# Interface substitutions in a minibinder against an ASCH domain-containing protein

## The starting interface

The starting design is an 86-residue minibinder that sits mainly against the loops of an ASCH domain-containing protein from Pseudomonadota.

Target sequence: MKIKALSVVAPSGTLIARGEKTLEVRRWHPDIASDEELLIIENRHYLRQDGEEDPDGHAVALVRVKTIRPFEKADIPAACASYYEDGWLAWELTDIRPVLCDQKVVAARGIYQVELDDVLLTSGTRKQEKQGRES

Starting binder: MKLTAEEVRAIAEALRKDFDKEQKFRDPDSDGKILVIGGGDSPDVLYVAIYESEDEEDPVREIDFHAGPAVSDLYEFVLRAIRAIQ

The two are predicted to dock like this:
């Protein structure tokens, strides 16, 4: 399947998958319709330059973007944001479904297309049994 | 590497104008060391790194710094990121 993707730097993708982060905040409008699914890719590296990619991304959630509106200071908790400034746009995330994929997914800038075999996307969150039991 | 409050404000103002554009600060008291700091695609994280010199491809330190919602001021976010990389 071909699907639109957005890359986020850890831990923002995990926060989306857990339903803790329900707003994505960017300074640009996403090229995505409200009825299209968006695959959230989490990677560990800030992508600094146009065309830069990280081959070590992981699919963590499927979402839809419903409303795009001005980011407001009251939105900081839902965005899990570290600061507020005028001029940012809040993308309201809906239909959030945590997913797992054994295959790594390239992380890239902006909204981009990825090709995945849809049998590789399964419902769920990353296993945390060892983390939760080990102290 | 120590930055004055004015230098931190200059970095924060530059990031306010163009959050994605990495800012470089050269400490006049260090032997060519460079602080690099830049925002990402969202207000969740600042990338910050220290390079040994302008010519190095790889930083000697780098972090992706998250301050959390308790810090809502870009100046404080930048200041804490700079402190965290030290």
């Amino acid at each position: 399947m071909k699907i639109k993707a957005l890359s986020v730097v850890a831990p923002s993708g995990t926060l989306i998958a857990r339903g803790e982060k329900t707003l994505e905040v960017r300074r640009w409008h996403p090229d995505i319709a409200s009825d299209e699914e968006l695959l959230i890719i989490e990677n560990r590296h800030y992508l600094r330059q146009d065309g830069e990619e990280d081959p070590d991304g992981h699919a963590v959630a499927l979402v839809r973007v419903k409303t795009i509106r001005p980011f407001e200071k009251a939105d900081i908790p839902a965005a899990c944001a570290s600061y507020y400034e005028d001029g940012w746009l809040a993308w309201e995330l809906t239909d959030i479904r945590p997913v797992l994929c054994d295959q790594k997914v390239v992380a890239a800038r902006g909204i981009y297309q990825v090709e995945l075999d849809d049998v590789l996307l399964t419902s769920g969150t990353r296993k945390q049994e060892k983390q939760g039991r080990e102290s | 590497m120590k930055l004055t409050a004015e230098e931190v404000r200059a970095i924060a103002e530059a990031l306010r104008k163009d959050f994605d554009k990495e800012q470089k600060f050269r400490d006049p008291d260090s032997d060519g060391k460079i602080l690099v700091i830049g925002g990402g695609d969202s207000p969740d994280v600042l990338y910050v790194a220290i390079y040994e010199s302008e010519d190095e491809e790889d930083p000697v330190r780098e972090i992706d710094f998250h301050a959390g919602p308790a810090v809502s001021d870009l100046y404080e976010f930048v200041l804490r990121a700079i402190r965290a990389i030290q």

All structures and binding changes described here are computational predictions, not laboratory measurements.

In one binder loop, Asp41 forms a salt bridge with target Arg26, Pro43 rests against target Val25, Ala81, Tyr83 and Trp88, and Asp44 pairs with target Lys21. Binder Phe19, Leu74 and Phe77 also meet target Tyr83, while binder Arg16 and Glu22 pair with target Glu85 and Arg48, respectively.

Each design below is made from, and compared with, the best binder so far, called the baseline. All substitutions are in the binder.

## The loop facing target Arg26 and Trp88

The complex bearing Ser42 to Asp and Leu74 to Ala is predicted to be far looser than the starting one. Loop residue Ser42 only grazes the target, whereas Leu74, in the second helix, lies against target Tyr83. The new design has no reliable pose, and either the added charge or the lost packing could be responsible.

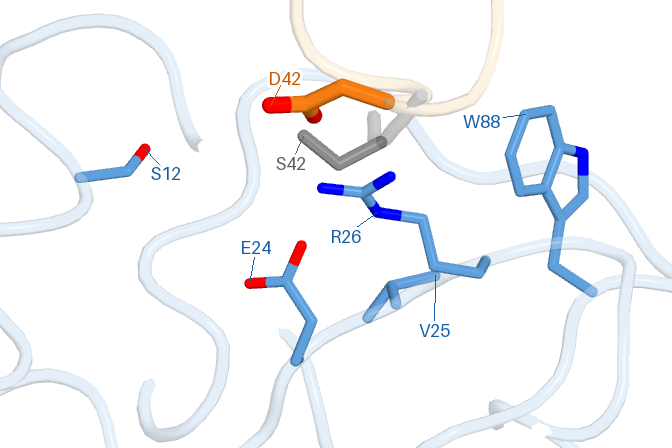
Ser42 to Asp, with the old side chain in gray, the new one in orange, and target Ser12, Glu24, Val25, Arg26 and Trp88 in blue. Only one of the repeated predictions is pictured each time, with dashes for its possible hydrogen bonds; the description keeps to bonds found in a majority of the models.

Change Asp41 to Arg and the design ends up a much weaker predicted binder. No dependable bound arrangement emerges. The substitution replaces the acidic partner of target Arg26 with a positive charge, probably turning attraction into repulsion.

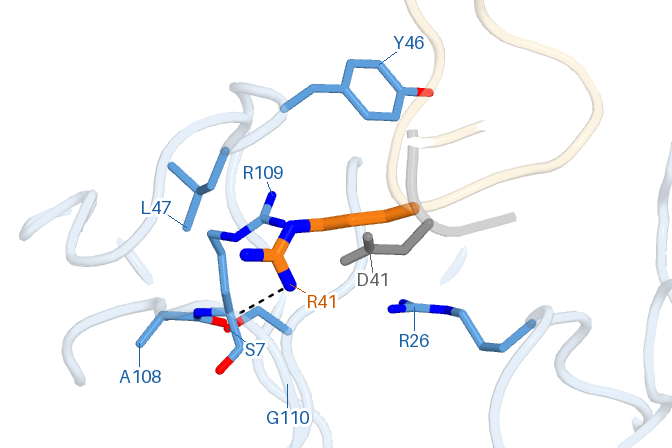
Asp41 to Arg, near target Arg26, Tyr46 and Arg109.

When Asp41 to Lys is introduced, predicted affinity falls steeply. The binder's placement is again uncertain. Similar results from two differently shaped cations suggest that charge is the problem.

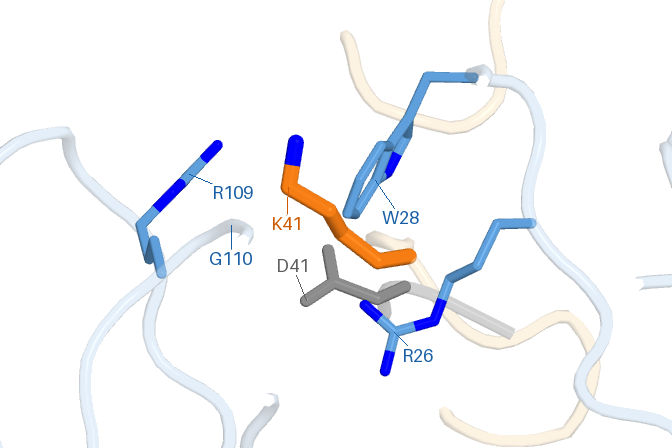
Asp41 to Lys, with target Arg26, Trp28, Arg109 and Gly110.

Phe19 to Leu with Ser42 to Asp weakens predicted binding. Loop residue 19 keeps target Trp88 but trades target Tyr83 for Arg27. Asp42 hydrogen-bonds to the backbone of target Val9, while binder Asp44 loses its bonds to target Ser12 and Lys21. The loop around position 42 seems to shift, but neither substitution is tested alone.

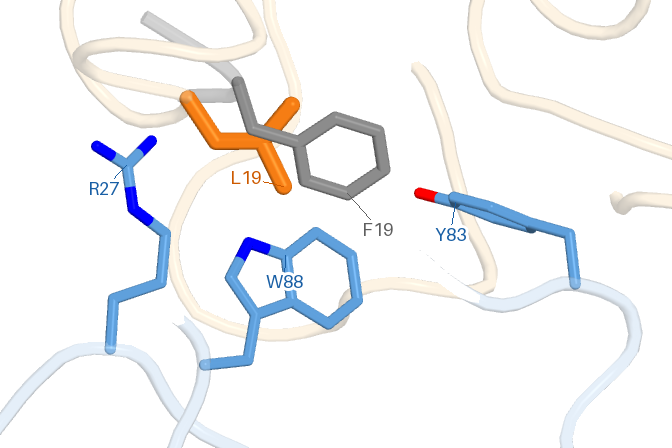
Phe19 to Leu, with target Arg27, Tyr83 and Trp88.

If Pro43 is changed to Leu, predicted binding goes up. Leucine keeps target Val25, Tyr83 and Trp88, reaches target Phe71 in place of Ala81, and moves its backbone hydrogen bond from target Ser82 to Tyr83. The longer nonpolar side chain probably fills this largely aromatic pocket better. Binder Asp41 also gains a hydrogen bond to target Trp28. This design becomes the baseline.

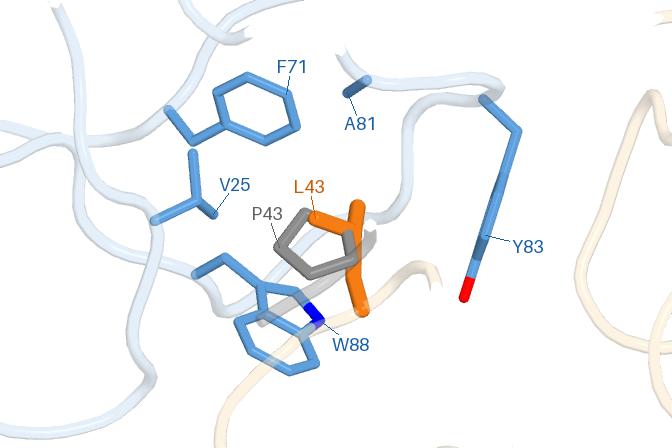
Pro43 to Leu, among target Val25, Phe71, Ala81, Tyr83 and Trp88.

## Around target Tyr83

The complex bearing Asp73 to Ser is predicted to be looser than the baseline. Either loop residue only brushes target Tyr83, so local contacts do not explain the result. Farther away, hydrogen bonds from binder Asp41 to target Trp28 and from binder Leu43 to target Tyr83 disappear.

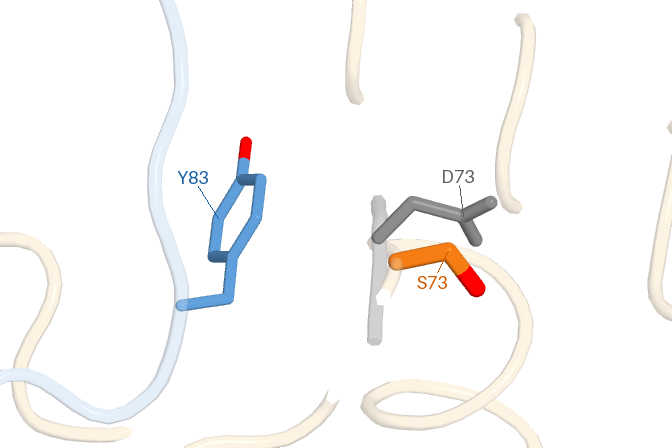
Asp73 to Ser, beside target Tyr83.

Change Val8 to Ile and Phe77 to Leu, and the design ends up a far weaker binder in the prediction. Position 8, in the first helix, makes no lasting target contact with either side chain. Leu77, in the second helix, still meets target Tyr83. Lost ring-to-ring packing or altered packing within the binder could account for the drop.

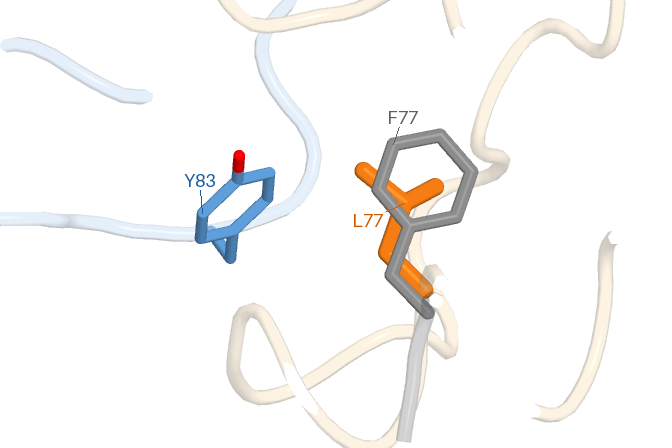
Phe77 to Leu, beside target Tyr83.

When Phe19 to Leu and Ala67 to Arg are combined, computed affinity falls. Leu19 retains contact with target Arg27 and Trp88. Loop residue 67 gives up a backbone hydrogen bond to target Ser82 and lies against target Cys80 instead. The bulky arginine may displace its loop, although Leu19 may also contribute.

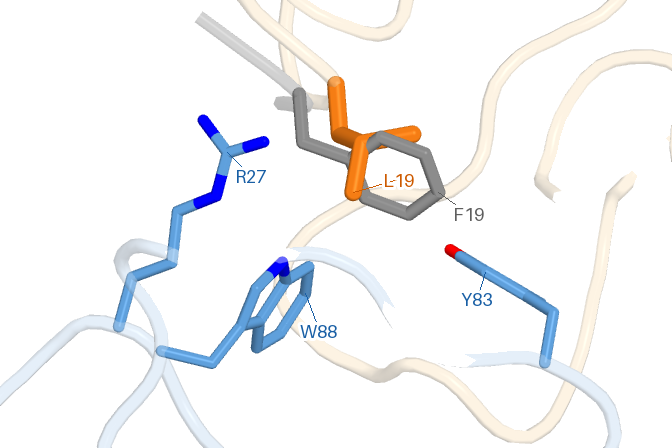
Phe19 to Leu, near target Arg27, Tyr83 and Trp88.

Leu43 to Glu greatly weakens predicted binding, leaving no well-defined pose. Leucine sits among target Val25, Phe71, Tyr83 and Trp88, where a carboxylate would presumably shed water with little compensation.

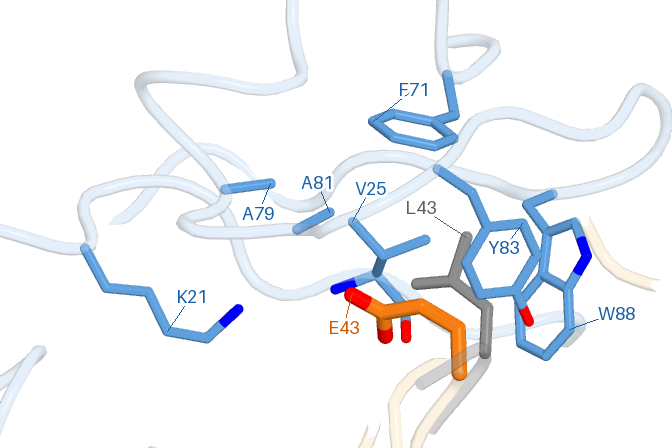
Leu43 to Glu, with target Lys21, Val25, Phe71, Tyr83 and Trp88.

## The strands facing target Tyr46 and Arg48

If Asp64 is changed to His, predicted binding goes down sharply. Asp64, in the fourth strand, leans on target Tyr46 and hydrogen-bonds to its backbone. The larger ring may not fit that geometry, but there is no trustworthy pose to confirm this.

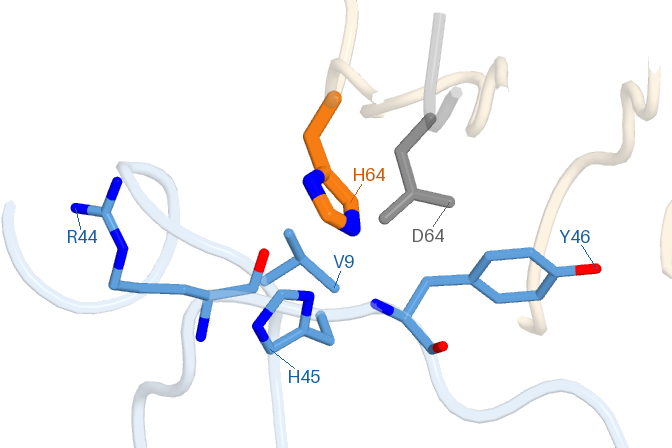
Asp64 to His, with target Val9, Arg44, His45 and Tyr46.

The complex bearing Gly38 to Tyr and Asp73 to Ser is predicted to be tighter than the baseline. Tyr38, in the second strand, lies against target Arg48, where glycine made no stable contact. Binder Val45 gains contact with target Tyr46, although binder Glu22 loses its salt bridge to target Arg48. Ser73 remains peripheral and was unfavorable alone, so tyrosine is the likelier source of the gain, perhaps through cation–π attraction. Both substitutions enter the baseline.

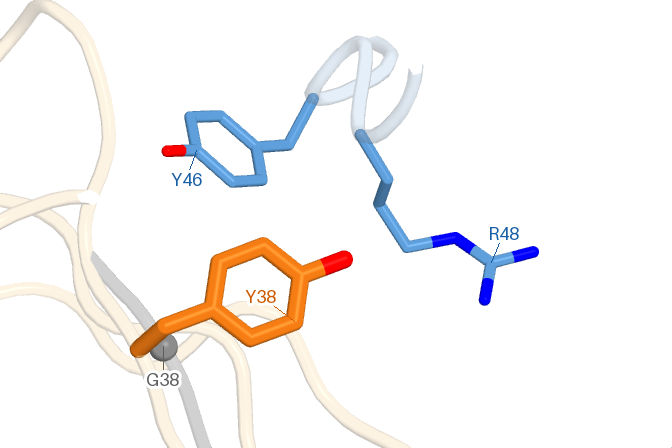
Gly38 to Tyr, with target Tyr46 and Arg48.

## The loop spanning binder positions 41 to 44

Change Asp41 to Glu and the design is expected to bind much like the baseline. Glutamate keeps the salt bridge with target Arg26 and adds one with target Arg109, but loses the hydrogen bond to target Trp28. Negative charge appears to matter more than length here. The baseline retains Asp41.

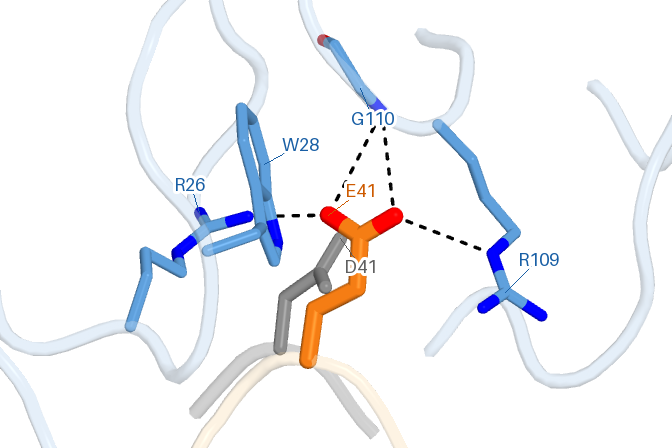
Asp41 to Glu, with target Arg26, Trp28, Arg109 and Gly110.

When Leu43 to Ala is introduced, modelled affinity falls steeply. The binder cannot be placed with any certainty. A methyl group is probably too small to span the pocket between target Val25 and Phe71, suggesting that this site needs bulk as well as nonpolar character.

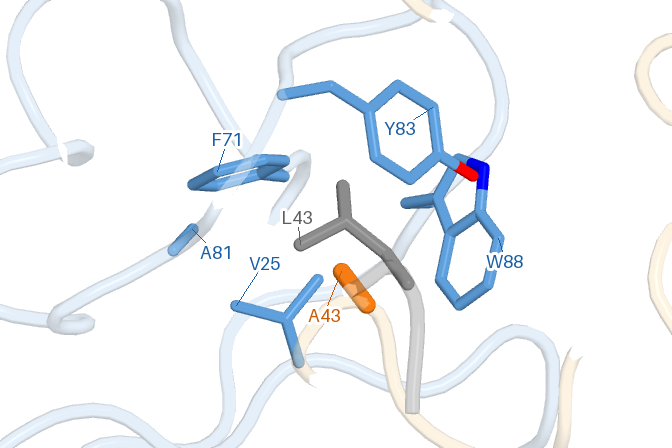
Leu43 to Ala, among target Val25, Phe71, Ala81, Tyr83 and Trp88.

Asp44 to Ser with Ala67 to Ser greatly weakens predicted binding. Both serines form hydrogen bonds with target Ser82, and Ser44 also reaches the backbone of target Cys80, so local contacts offer little explanation. However, binder Asp41 and Leu43 lose their hydrogen bonds to target Trp28 and Tyr83, which may indicate a less well-seated loop.

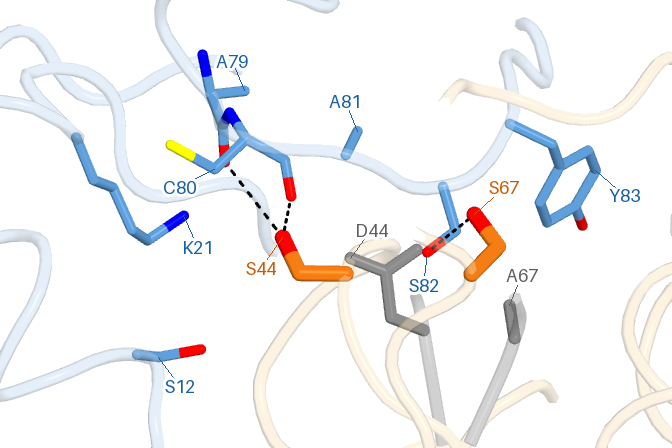
Asp44 to Ser and Ala67 to Ser, near target Cys80, Ala81, Ser82 and Tyr83.

If Leu43 to Asp and Asp64 to Gln are made together, predicted binding goes down. Asp43 keeps target Val25 and Trp88 but no longer packs against target Phe71 or Tyr83. Gln64 retains target Tyr46 and adds contacts with target Arg44 and His45. A charged, underfilled pocket is a plausible cause, though the two effects are not separated.

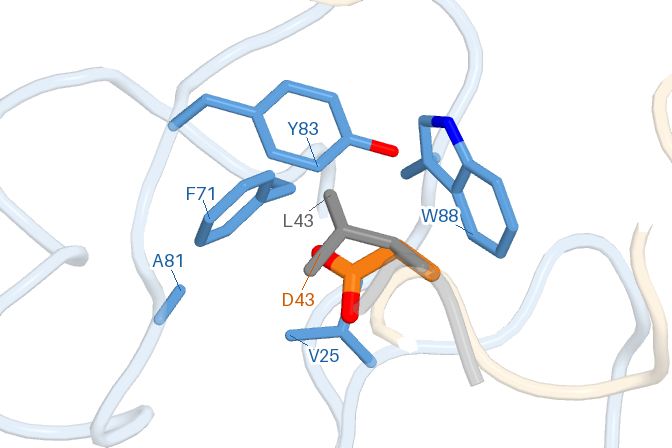
Leu43 to Asp, among target Val25, Phe71, Ala81, Tyr83 and Trp88.

## The flanks at target Asp86 and Tyr46

The complex bearing Arg16 to Tyr is expected to be looser than the baseline. Arg16, in the first helix, forms a salt bridge with target Asp86 and a backbone hydrogen bond to target Arg27. Tyrosine rests on target Glu85 and Asp86 but makes neither bond. This acidic patch probably prefers a cation.

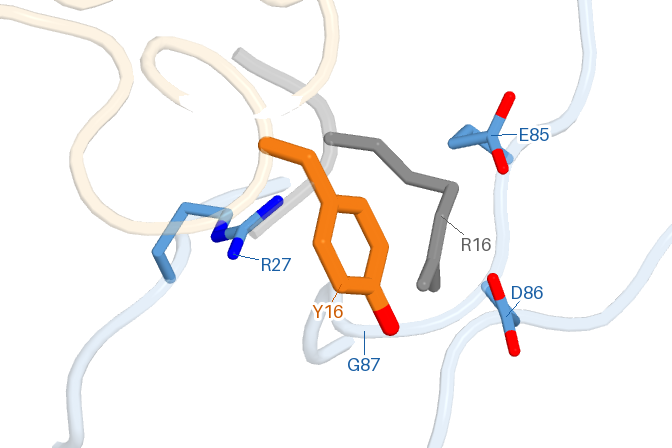
Arg16 to Tyr, with target Arg27, Glu85, Asp86 and Gly87.

Change His66 to Leu and the design ends up a stronger predicted binder. Histidine, in the fourth strand, only skims target Val9 and Ala10, whereas leucine settles against target Tyr46. Binder Asp64 also gains a salt bridge with target Arg48. The nonpolar packing and new charge pair apparently outweigh the loss of backbone hydrogen bonds from binder Gly39 and Gly40 to target Tyr46. Leu66 joins the baseline.

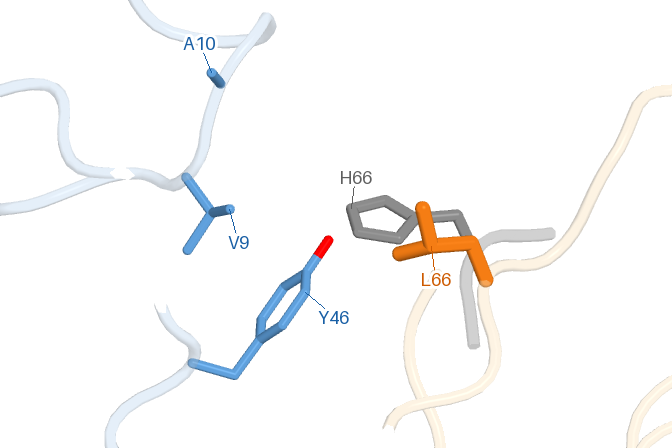
His66 to Leu, with target Val9, Ala10 and Tyr46.

## The aromatic pocket and neighboring arginines

When Leu43 to Glu and Ile50 to Leu are combined, predicted affinity falls. Glu43 stays against target Val25, Tyr83 and Trp88 but loses target Phe71. Position 50 makes no persistent target contact before or after. The earlier result for Glu43 alone points to charge in the pocket as the likely cause.

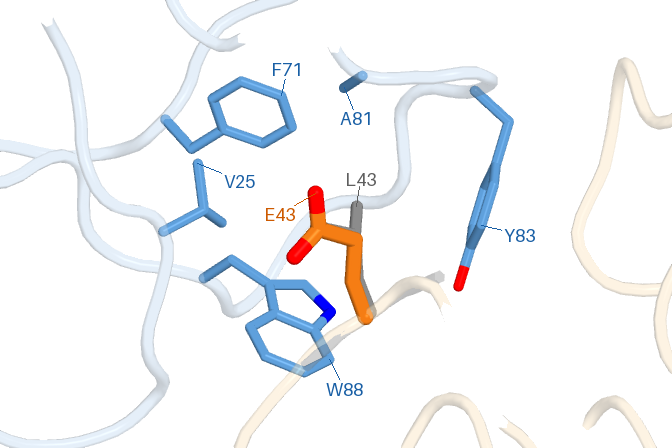
Leu43 to Glu, among target Val25, Phe71, Ala81, Tyr83 and Trp88.

Asp41 to Lys with Glu62 to Ala greatly weakens predicted binding. Lys41 still touches target Arg26, but the salt bridge is gone, as is the hydrogen bond to target Trp28. Position 62, in the fourth strand, loses only a glancing contact with target Arg48. Charge reversal at position 41, already very unfavorable alone, probably dominates.

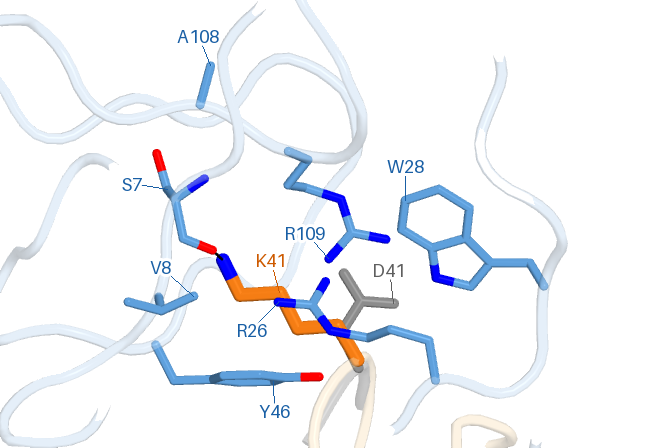
Asp41 to Lys, near target Arg26, Trp28, Tyr46 and Arg109.

## The whole interface

The best design carries Gly38 to Tyr, Pro43 to Leu, His66 to Leu and Asp73 to Ser. It is predicted to bind far better than the starting design, with a well-defined modelled interface.

Final binder: MKLTAEEVRAIAEALRKDFDKEQKFRDPDSDGKILVIYGGDSLDVLYVAIYESEDEEDPVREIDFLAGPAVSSLYEFVLRAIRAIQ

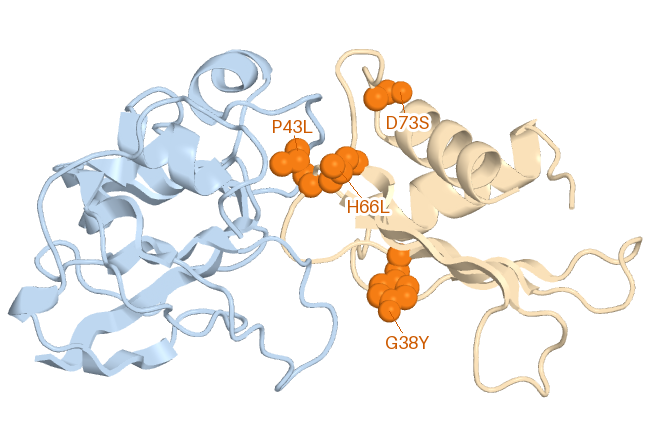
The final complex, with the target in pale blue, the binder in pale orange and the side chains that differ from the start as orange spheres.

The predictions favor a binder loop with a sizeable nonpolar side chain, such as leucine, at position 43, filling the pocket of target Val25, Phe71, Tyr83 and Trp88. They also favor an acid at position 41, either Asp or Glu, facing target Arg26.

On the binder's strands, the preferred arrangement places Tyr38 against target Arg48, Leu66 against target Tyr46, and Asp64 in contact with both. Arginine is preferred to tyrosine at binder position 16, beside target Glu85 and Asp86. Binder Phe19 on target Trp88, binder Leu74 and Phe77 on target Tyr83, and binder Asp44 and Ala67 at target Ser82 appear worth keeping, although that evidence comes only from paired substitutions.

The predictions argue most strongly against a positive charge at binder position 41, an acidic or very small side chain at 43, and histidine at 64.